The target is a YchJ-like middle NTF2-like domain-containing protein from Gammaproteobacteria.

Target sequence: MLKEVYCPCTQERLYHNCCQPYHNYTKRPNSAEQLMRSRYSAYALNLIDYIIKTWDPSTCPHFSTNKTHNTQWVKLIINRSWENKATHEAFVDFDAFYEQEGQMHRMHEISRFTKKDGGWLYLDGKVS

Starting binder sequence: MEILIAEFFSLLEEARELYRRLEEKYEREGGDPEEQREIIEKLERGIRRISNMFMFGMKMGDEDEMRRAMKKLEALYREIREIYNQ

Backbone model:
Amino acid sequence: MLKEVYCPCTQERLYHNCCQPYHNYTKRPNSAEQLMRSRYSAYALNLIDYIIKTWDPSTCPHFSTNKTHNTQWVKLIINRSWENKATHEAFVDFDAFYEQEGQMHRMHEISRFTKKDGGWLYLDGKVS
Amino acid sequence: MEILIAEFFSLLEEARELYRRLEEKYEREGGDPEEQREIIEKLERGIRRISNMFMFGMKMGDEDEMRRAMKKLEALYREIREIYNQ
Repeated sequence: MLKEVYCPCTQERLYHNCCQPYHNYTKRPNSAEQLMRSRYSAYALNLIDYIIKTWDPSTCPHFSTNKTHNTQWVKLIINRSWENKATHEAFVDFDAFYEQEGQMHRMHEISRFTKKDGGWLYLDGKVS
Repeated sequence: MEILIAEFFSLLEEARELYRRLEEKYEREGGDPEEQREIIEKLERGIRRISNMFMFGMKMGDEDEMRRAMKKLEALYREIREIYNQ
């Protein structure tokens, strides 16, 4: 902890006051949007355990914990979010930006989440 | 890496479209509804898991994982085509 760092999900709030409480399990996200933000930060920080634990088991892929992770996430813009209360599902529409080979790239995703056992979990997403 | 991303999502959309056509074919032609439901559910789960596998690889920058997902998608697409042409 040699330097204070901004949280990847906002670039405006310090990590310890933003996503760190979710990543160290002292708080739980209370909305799909907050879960989505915390998962984005986890990807940016290579916190694979958090990504797996917040993934619905029915849709979680099998993967190896490889230490070579090269995607540099630099910005997140949440466009909208909404909930379908009849299905206990929620959606977050966002743009995430990453740098690769000196160039900025945009990923657009509408992520889908479900609420089970009092917690939100990631189900899947549609990327465009 | 951008070429692989474009190729994967292009094929994924083709697979999803063929899956939708299979659903329409089953509705139009009839048949054993229990068997058809099992097939549709298996294919839908496969599409979803493969898409998630690729997106995880992309988000982590793991090209080997992305290529593995691409191979699985190619196999699933062939399976859907075989079922559709029966």

All structures and binding outcomes here are computer predictions, not measurements.

## Mutant 1: Arg45Asn + Arg48Ser

In binder helix 2, Arg45 has no persistent contact. Arg48 lies against target Thr59 and forms a salt bridge with Asp124, but sits near the target's similarly charged Arg112. The predicted consequence is stronger binding, and this mutant becomes the baseline.

Ser48 stays against target Thr59 and hydrogen-bonds to Asp124, while Asn45 grazes Ser58. A small, neutral hydroxyl plausibly keeps the polar link without repelling target Arg112, although neither substitution is tested alone.

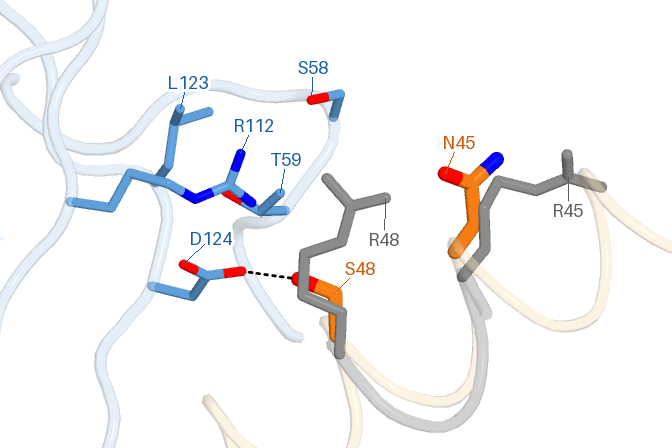
Arg48Ser and Arg45Asn near target Ser58, Thr59, Arg112 and Asp124, with old side chains gray, new ones orange and target residues blue. Here and below, any dashes link polar atoms that lie close in one sampled model; the text goes by what most predictions agree on, which may be fewer bonds.

## Mutant 2: Met60Phe + Asp64Glu

Binder Met60, at the end of helix 2, rests against target Tyr43 and Ile48; Asp64 in helix 3 has no regular partner. Carrying these substitutions, the binder is predicted to bind more weakly than the baseline.

Phe60 additionally reaches target Ile51, binder Arg68 hydrogen-bonds to target Ser64, and Glu64 stays free. The added contacts do not explain the decline, though a rigid ring may fit less well than flexible methionine.

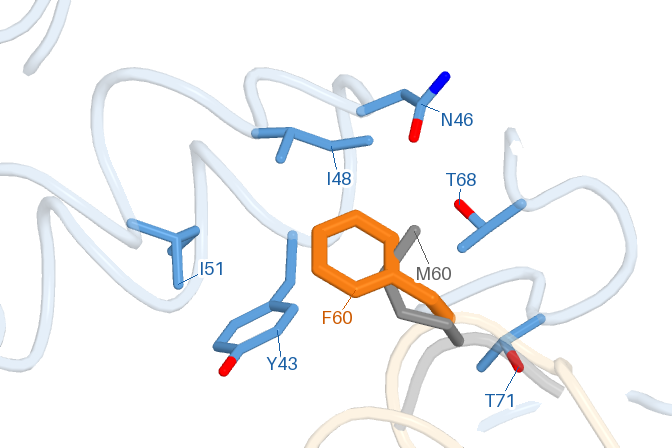
Met60Phe near target Tyr43, Ile48 and Ile51.

## Mutant 3: Phe9Trp + Asn52Glu + Phe56Leu

Binder Phe9 in helix 1 touches target Val127. In helix 2, Asn52 nestles among target Trp55, Pro61 and Asp124 and hydrogen-bonds to the backbone of Thr59 and Leu123, while Phe56 meets target Tyr43, Ile48, Trp55 and Phe63. By the model's reckoning, this mutant binds far more weakly than the baseline.

No reliable complex emerges. Glu52 is a plausible cause, since it cannot donate hydrogen bonds as an amide does and brings negative charge toward target Asp124. Either hydrophobic substitution could also contribute.

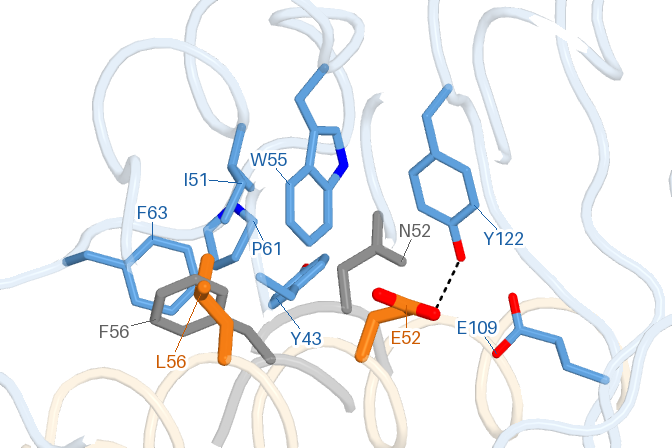
Asn52Glu and Phe56Leu near target Tyr43, Trp55, Pro61 and Phe63.

## Mutant 4: Arg16Ser + Met60Tyr

Binder Arg16 in helix 1 makes no lasting contact, and Met60 touches target Tyr43 and Ile48. With this pair, computed affinity decreases relative to the baseline.

Tyr60 hydrogen-bonds to target Asn46 and touches Ile48 and His69, but loses Tyr43; Ser16 has no partner. Again, a ring may suit position 60 less well than methionine.

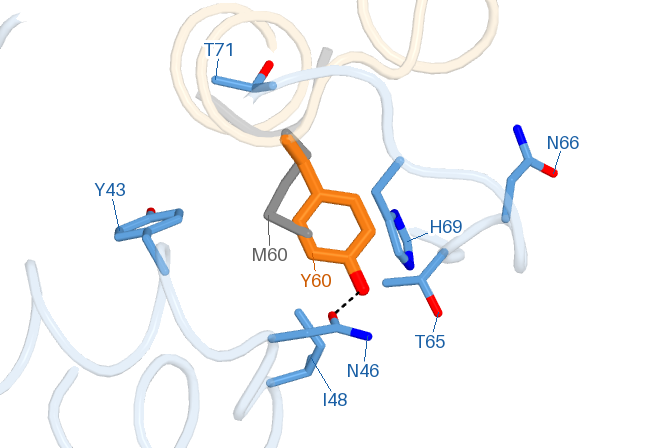
Met60Tyr near target Tyr43, Asn46, Ile48 and His69.

## Mutant 5: Phe9Asn + Arg49Tyr + Phe56Tyr

Binder Phe9 touches target Val127, and Phe56 occupies the aromatic patch of target Tyr43, Trp55 and Phe63. Arg49 in helix 2 lies along target Ser58 and Thr59, hydrogen-bonding to the backbone of Pro57 and Ser58. The affinity prediction is a steep decline from the baseline.

The model cannot place this binder with confidence. Losing hydrophobic bulk at position 9 or arginine's backbone bonds could be responsible, but the three effects cannot be separated.

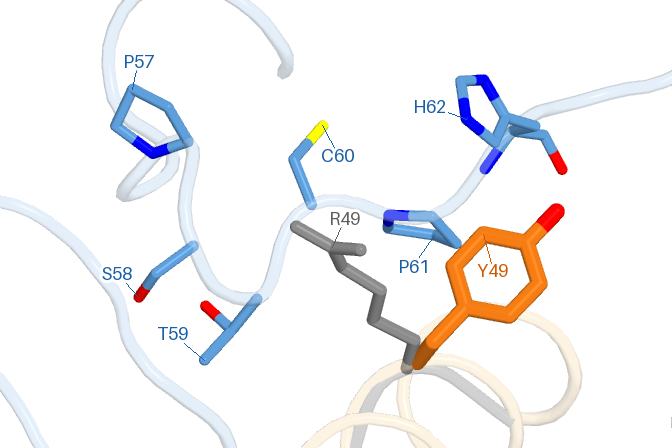
Arg49Tyr, overlaid on the earlier design's pose, near target Pro57, Ser58 and Thr59.

## Mutant 6: Ser48Asn + Met53Tyr + Lys59Tyr

In binder helix 2, Ser48 hydrogen-bonds to target Asp124 and Met53 touches target Pro61. Lys59 lies against target Tyr43, Trp73 and Met107, with a salt bridge to Glu109 and a backbone hydrogen bond to Thr71. Predicted binding is about preserved, and the baseline stands.

Asn48 disengages, while Tyr53 keeps target Pro61. Tyr59 retains lysine's neighbors, hydrogen-bonds to target Glu109 and adds a backbone bond to Trp73. Tyrosine apparently mimics lysine's greasy stem and hydrogen-donating tip, though gains and losses may cancel.

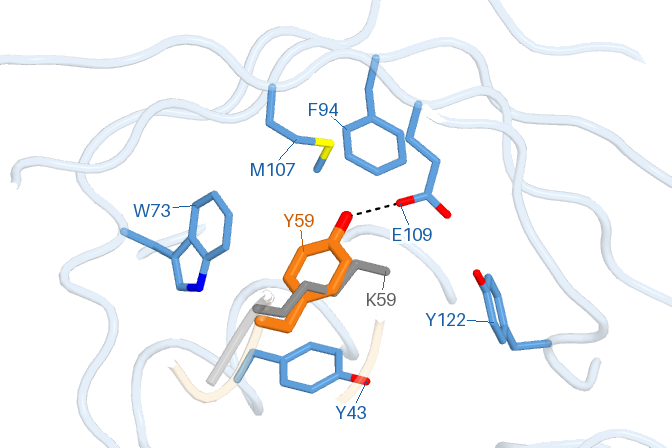
Lys59Tyr near target Tyr43, Trp73, Met107 and Glu109.

## Mutant 7: Phe56Tyr + Arg68Glu

Binder Phe56 contacts target Tyr43, Ile48, Trp55 and Phe63, while Arg68 in helix 3 only brushes target Ser64. The modelled consequence is stronger binding, and both substitutions enter the baseline.

Tyr56 keeps the aromatic neighbors but not target Ile48, and Glu68 has no partner. No new contact explains the gain. Tyr56 is evidently tolerated, which points to the other substitutions in mutant 5.

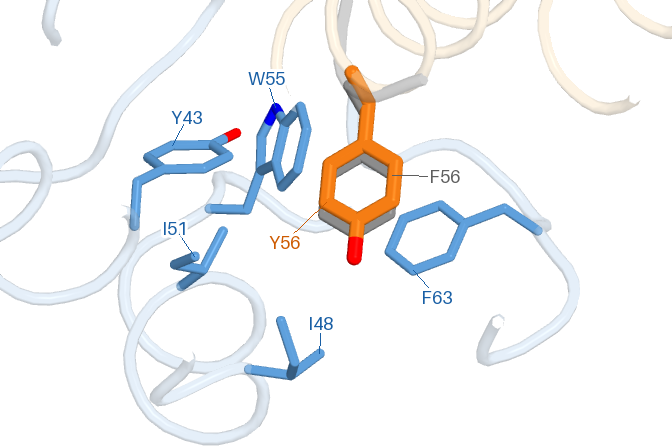
Phe56Tyr near target Tyr43, Ile48, Trp55 and Phe63.

## Mutant 8: Arg49Phe + Met58Leu

Binder Arg49 runs along target Ser58, Thr59 and Cys60, hydrogen-bonding to the Ser58 backbone. The backbone of binder Met58, late in helix 2, bonds to target Gln100. Carrying this pair, the binder is expected to be far weaker than the baseline.

Phe49 keeps arginine's neighbors without the hydrogen bond. Leu58 touches target Met107 but loses Gln100, and binder Ser48 lets go of target Thr59 and Asp124. The loss of polar anchors probably outweighs the contacts gained elsewhere.

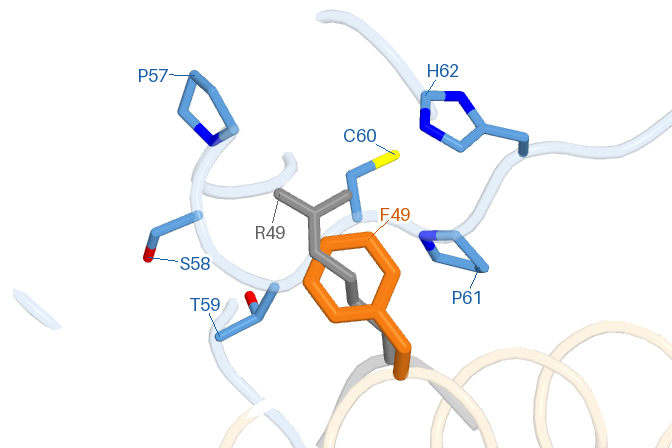
Arg49Phe near target Ser58, Thr59 and Cys60.

## Mutant 9: Tyr26Arg + Gly61Asp

Binder Tyr26 in helix 1 has no stable contact, and Gly61, in the loop after helix 2, skims target Thr71 and Gln100. By the model's reckoning, this mutant is a far weaker binder than the baseline.

The binder shifts on the target, leaving Asp61 just reaching target His69 and Arg26 unengaged. A charge at position 61 may be unwelcome, or losing Tyr26 may disturb the binder's fold.

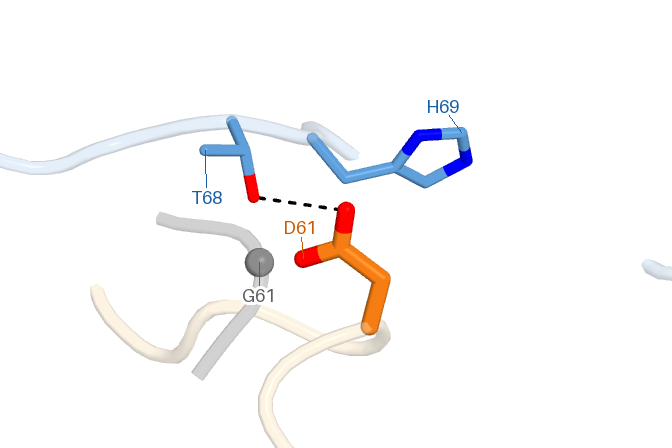
Gly61Asp near target Thr68 and His69, with the old binder overlaid on the new pose.

## Mutant 10: Gly61Asn + Glu65Asp + Ala75Pro

Binder Gly61 lightly touches target Thr71 and Gln100. In helix 3, Glu65 rests against target Phe63 and Ala75 has no partner. Predicted affinity increases relative to the baseline, and all three substitutions carry forward.

Asn61 hydrogen-bonds to target Asn70 and lies against Gln100, while Asp65 bonds to the backbone of target Ser64. Binder Asp62 and Asp64 gain salt bridges to target Lys67. This polar network likely drives the gain; Pro75 makes no contact, and its role is unclear.

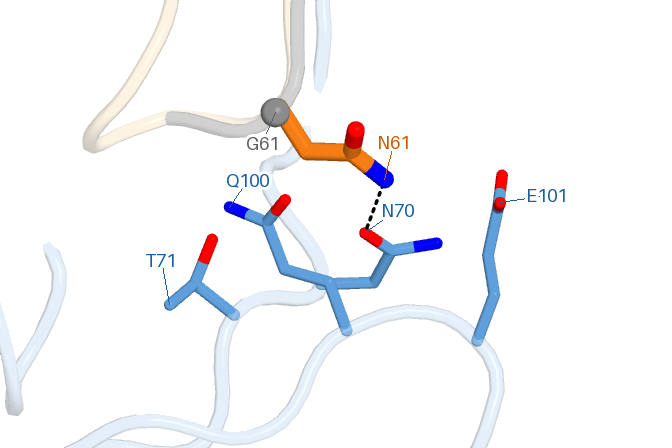
Gly61Asn near target Asn70, Thr71 and Gln100.

## Mutant 11: Tyr56Phe + Met60Phe

Binder Tyr56 sits among target Tyr43, Trp55 and Phe63, and Met60 touches target Tyr43, Ile48 and His69. The affinity forecast is a decline from the baseline.

Both rings reach target Lys67, whose salt bridge moves from binder Asp64 to Asp65. Phe60 also trades target His69 for Ile51. The result resembles mutant 2, suggesting a cost from Phe60, though the lost hydroxyl may matter too.

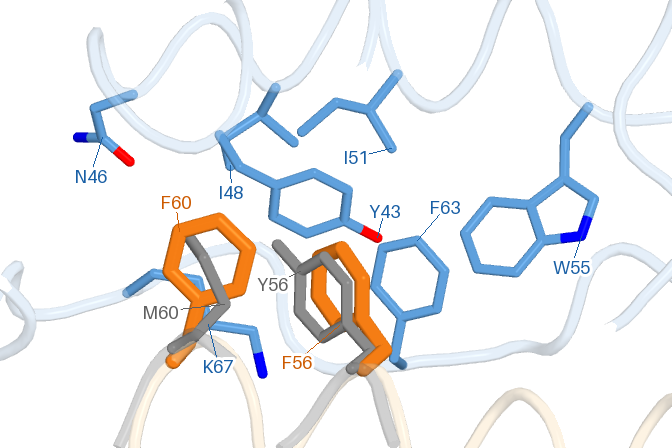
Met60Phe and Tyr56Phe near target Tyr43, Ile48, Ile51, Phe63 and Lys67.

## Mutant 12: Tyr56His + Lys59Gly + Met60Lys

Binder Tyr56, Lys59 and Met60 surround target Tyr43, and Lys59 also pairs with target Glu109. Modelled binding under these substitutions is severely impaired.

No dependable binding mode appears. A smaller polar ring, a missing side chain and a charge in place of methionine probably dismantle the hydrophobic center together.

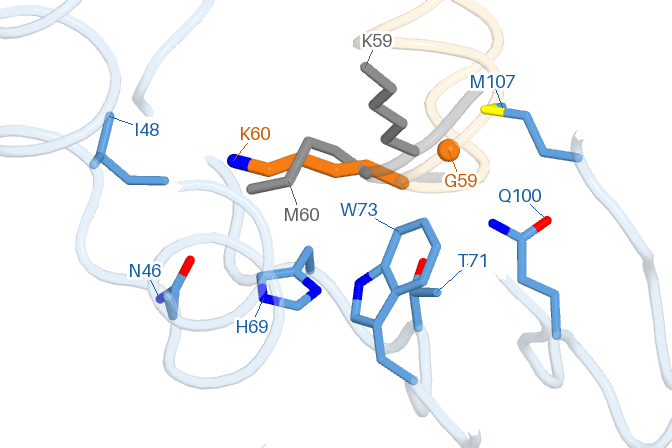
Lys59Gly and Met60Lys, overlaid on the earlier design's pose, near target Ile48, His69, Trp73 and Met107.

## Mutant 13: Glu7Ala + Tyr56Phe + Met60Phe

Binder Glu7 in helix 1 has no regular contact, while Tyr56 and Met60 flank target Tyr43. The predicted consequence is weaker binding than the baseline.

Phe56 keeps its aromatic neighbors, and Phe60 exchanges target His69 for Asn46 and Ile51. Ala7 remains unengaged. This mutant differs from mutant 11 only at position 7 and fares similarly, so Glu7Ala appears to matter little.

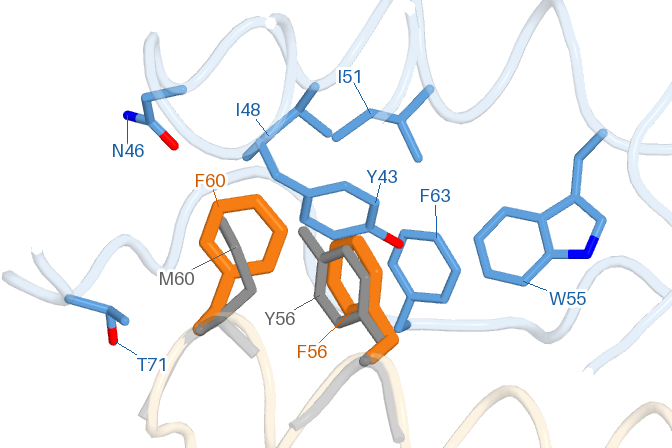
Met60Phe and Tyr56Phe near target Tyr43, Asn46, Ile51, Trp55 and Phe63.

## Mutant 14: Glu7Ala + Met58Ile

Binder Glu7 is unengaged, whereas Met58 touches target Met107 and bonds through its backbone to target Gln100. Carrying this pair, the binder is predicted to be much weaker than the baseline.

Ile58 loses both partners and only grazes target Thr71, and binder Asp64 loses target Lys67. Since Ala7 seems mild, the likelier cause is that short, branched isoleucine cannot match methionine's reach.

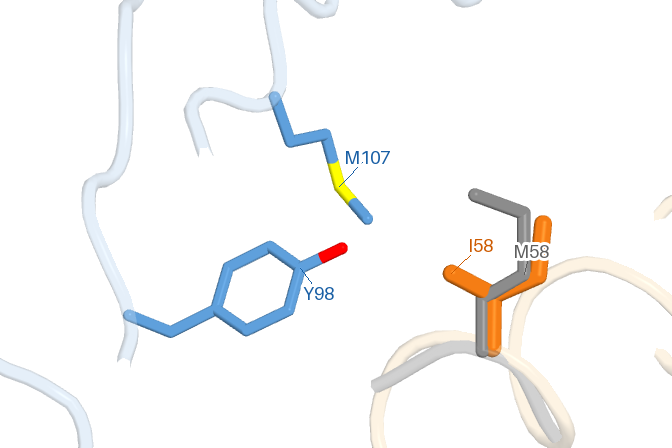
Met58Ile near target Tyr98 and Met107.

## Mutant 15: Tyr56Phe + Leu73Gly

Binder Tyr56 occupies the target's aromatic patch, and Leu73 in helix 3 has no persistent target contact. By the model's reckoning, this mutant binds far more weakly than the baseline.

Phe56 adds target Ile51 and Lys67, but binder Ser48 and Arg49 lose target Thr59, and Met58 loses target Gln100. Other Tyr56Phe mutants decline less, so Gly73 may be destabilizing the binder's helical bundle.

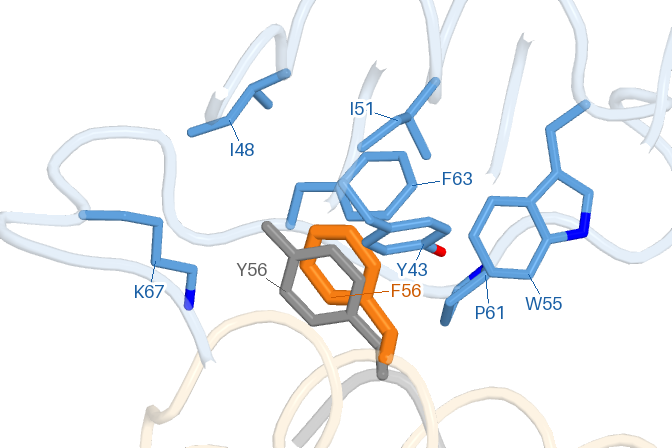
Tyr56Phe near target Tyr43, Ile51, Trp55, Phe63 and Lys67.

## Mutant 16: Met55Asn + Glu74Lys

Binder Met55 in helix 2 lies over target Glu109, Gly125 and Val127; Glu74 in helix 3 has no partner. Computed affinity roughly matches the baseline, which is retained.

Asn55 keeps target Val127 and hydrogen-bonds to the Gly125 backbone, while Lys74 stays free. A polar bond to this target strand may offset the lost packing.

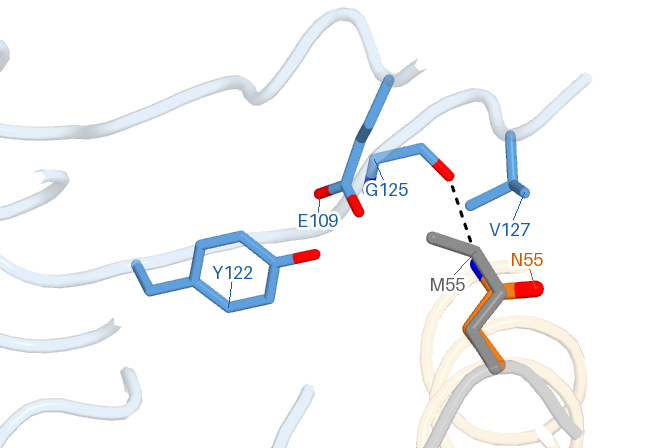
Met55Asn near target Glu109, Gly125 and Val127.

## Mutant 17: Glu13Tyr + Tyr56Ile + Met60Val

Binder Glu13 in helix 1 brushes target Lys126, while Tyr56 and Met60 cover the hydrophobic surface around target Tyr43. The affinity prediction is a sharp drop from the baseline.

The complex is no longer confidently modelled. Isoleucine and valine are shorter and branch close to the backbone, so they probably underfill this surface; Tyr13's contribution is unknown.

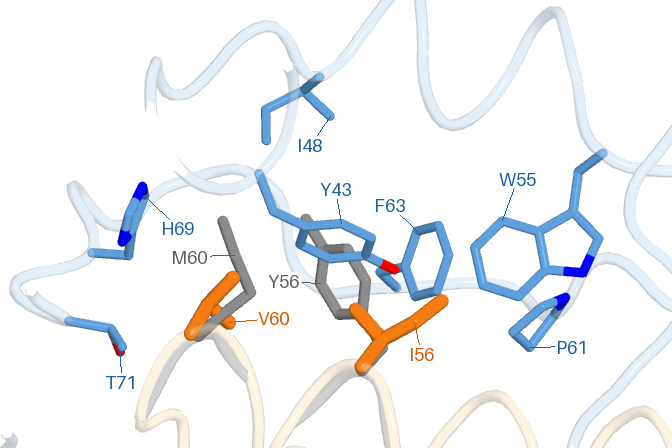
Met60Val and Tyr56Ile, overlaid on the earlier design's pose, near target Tyr43, Ile48, Trp55 and Phe63.

## Mutant 18: Arg49Glu + Met60Leu

Binder Arg49 touches target Thr59 and Cys60 and hydrogen-bonds to the Ser58 backbone. Binder Met60 meets target Tyr43, Ile48 and His69. Predicted binding is heavily impaired.

Glu49 touches only target Pro61, while Leu60 keeps target Tyr43 and Ile48 and bonds backbone to backbone with His69. Binder Met58 and Asp62 lose target Gln100 and Lys67, respectively. Glu49 is the likelier cause because, like Phe49, it cannot donate arginine's hydrogen bond.

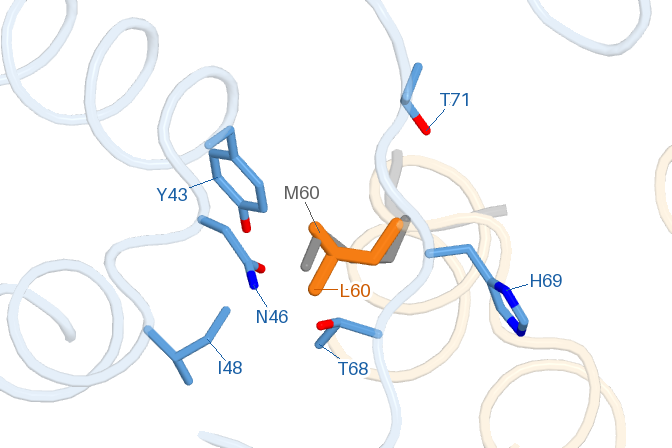
Met60Leu near target Tyr43, Ile48 and His69.

## Mutant 19: Glu13Asp + Arg16Gln + Lys59Asp

Binder Glu13 and Arg16 make glancing contact around target Lys126, while Lys59 lies against target Tyr43, Trp73 and Met107 and pairs with Glu109. The expected consequence is greatly weakened binding.

No credible docked arrangement results. Asp59 is the main suspect, because it lacks lysine's long stem and would bring like charge toward target Glu109.

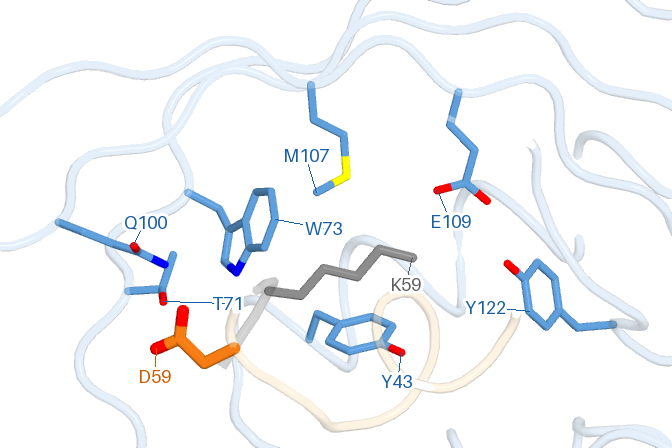
Lys59Asp, overlaid on the earlier design's pose, near target Tyr43, Trp73, Met107 and Glu109.

## Final design and target preferences

The best design is mutant 10, which carries Arg45Asn + Arg48Ser + Phe56Tyr + Gly61Asn + Glu65Asp + Arg68Glu + Ala75Pro. Its interface is confidently modelled, and it is predicted to bind far better than the starting binder.

Final binder sequence: MEILIAEFFSLLEEARELYRRLEEKYEREGGDPEEQREIIEKLENGISRISNMFMYGMKMNDEDDMREAMKKLEPLYREIREIYNQ

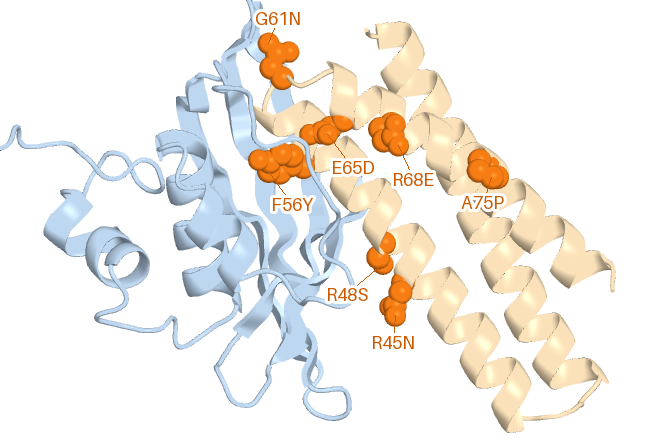
The final complex, with the target pale blue, the binder pale orange and side chains that differ from the start as orange spheres.

Binder helix 2 and the following loop carry most of the interface. Because substitutions come in groups, individual preferences are inferences. At the center, the predictions favor an aromatic ring at binder position 56, with tyrosine in the best design, against target Tyr43, Trp55 and Phe63. They favor flexible methionines at 58 and 60, and at 59 a long side chain with a donor for target Glu109: lysine, or possibly tyrosine.

Around this center, they favor neutral serine at binder position 48 near target Arg112 and Asp124, and Arg49 and Asn52 for bonding to the target backbone. Binder Asn61 suits target Asn70, and aspartates at 62, 64 and 65 suit target Lys67 and Ser64. Binder positions 53 and 55 appear more permissive.

The predictions disfavor mutants with acidic residues at binder positions 49, 52, 59 or 61, rings at 49 or 60, branched aliphatic side chains at 56, 58 or 60, or glycine in place of Leu73.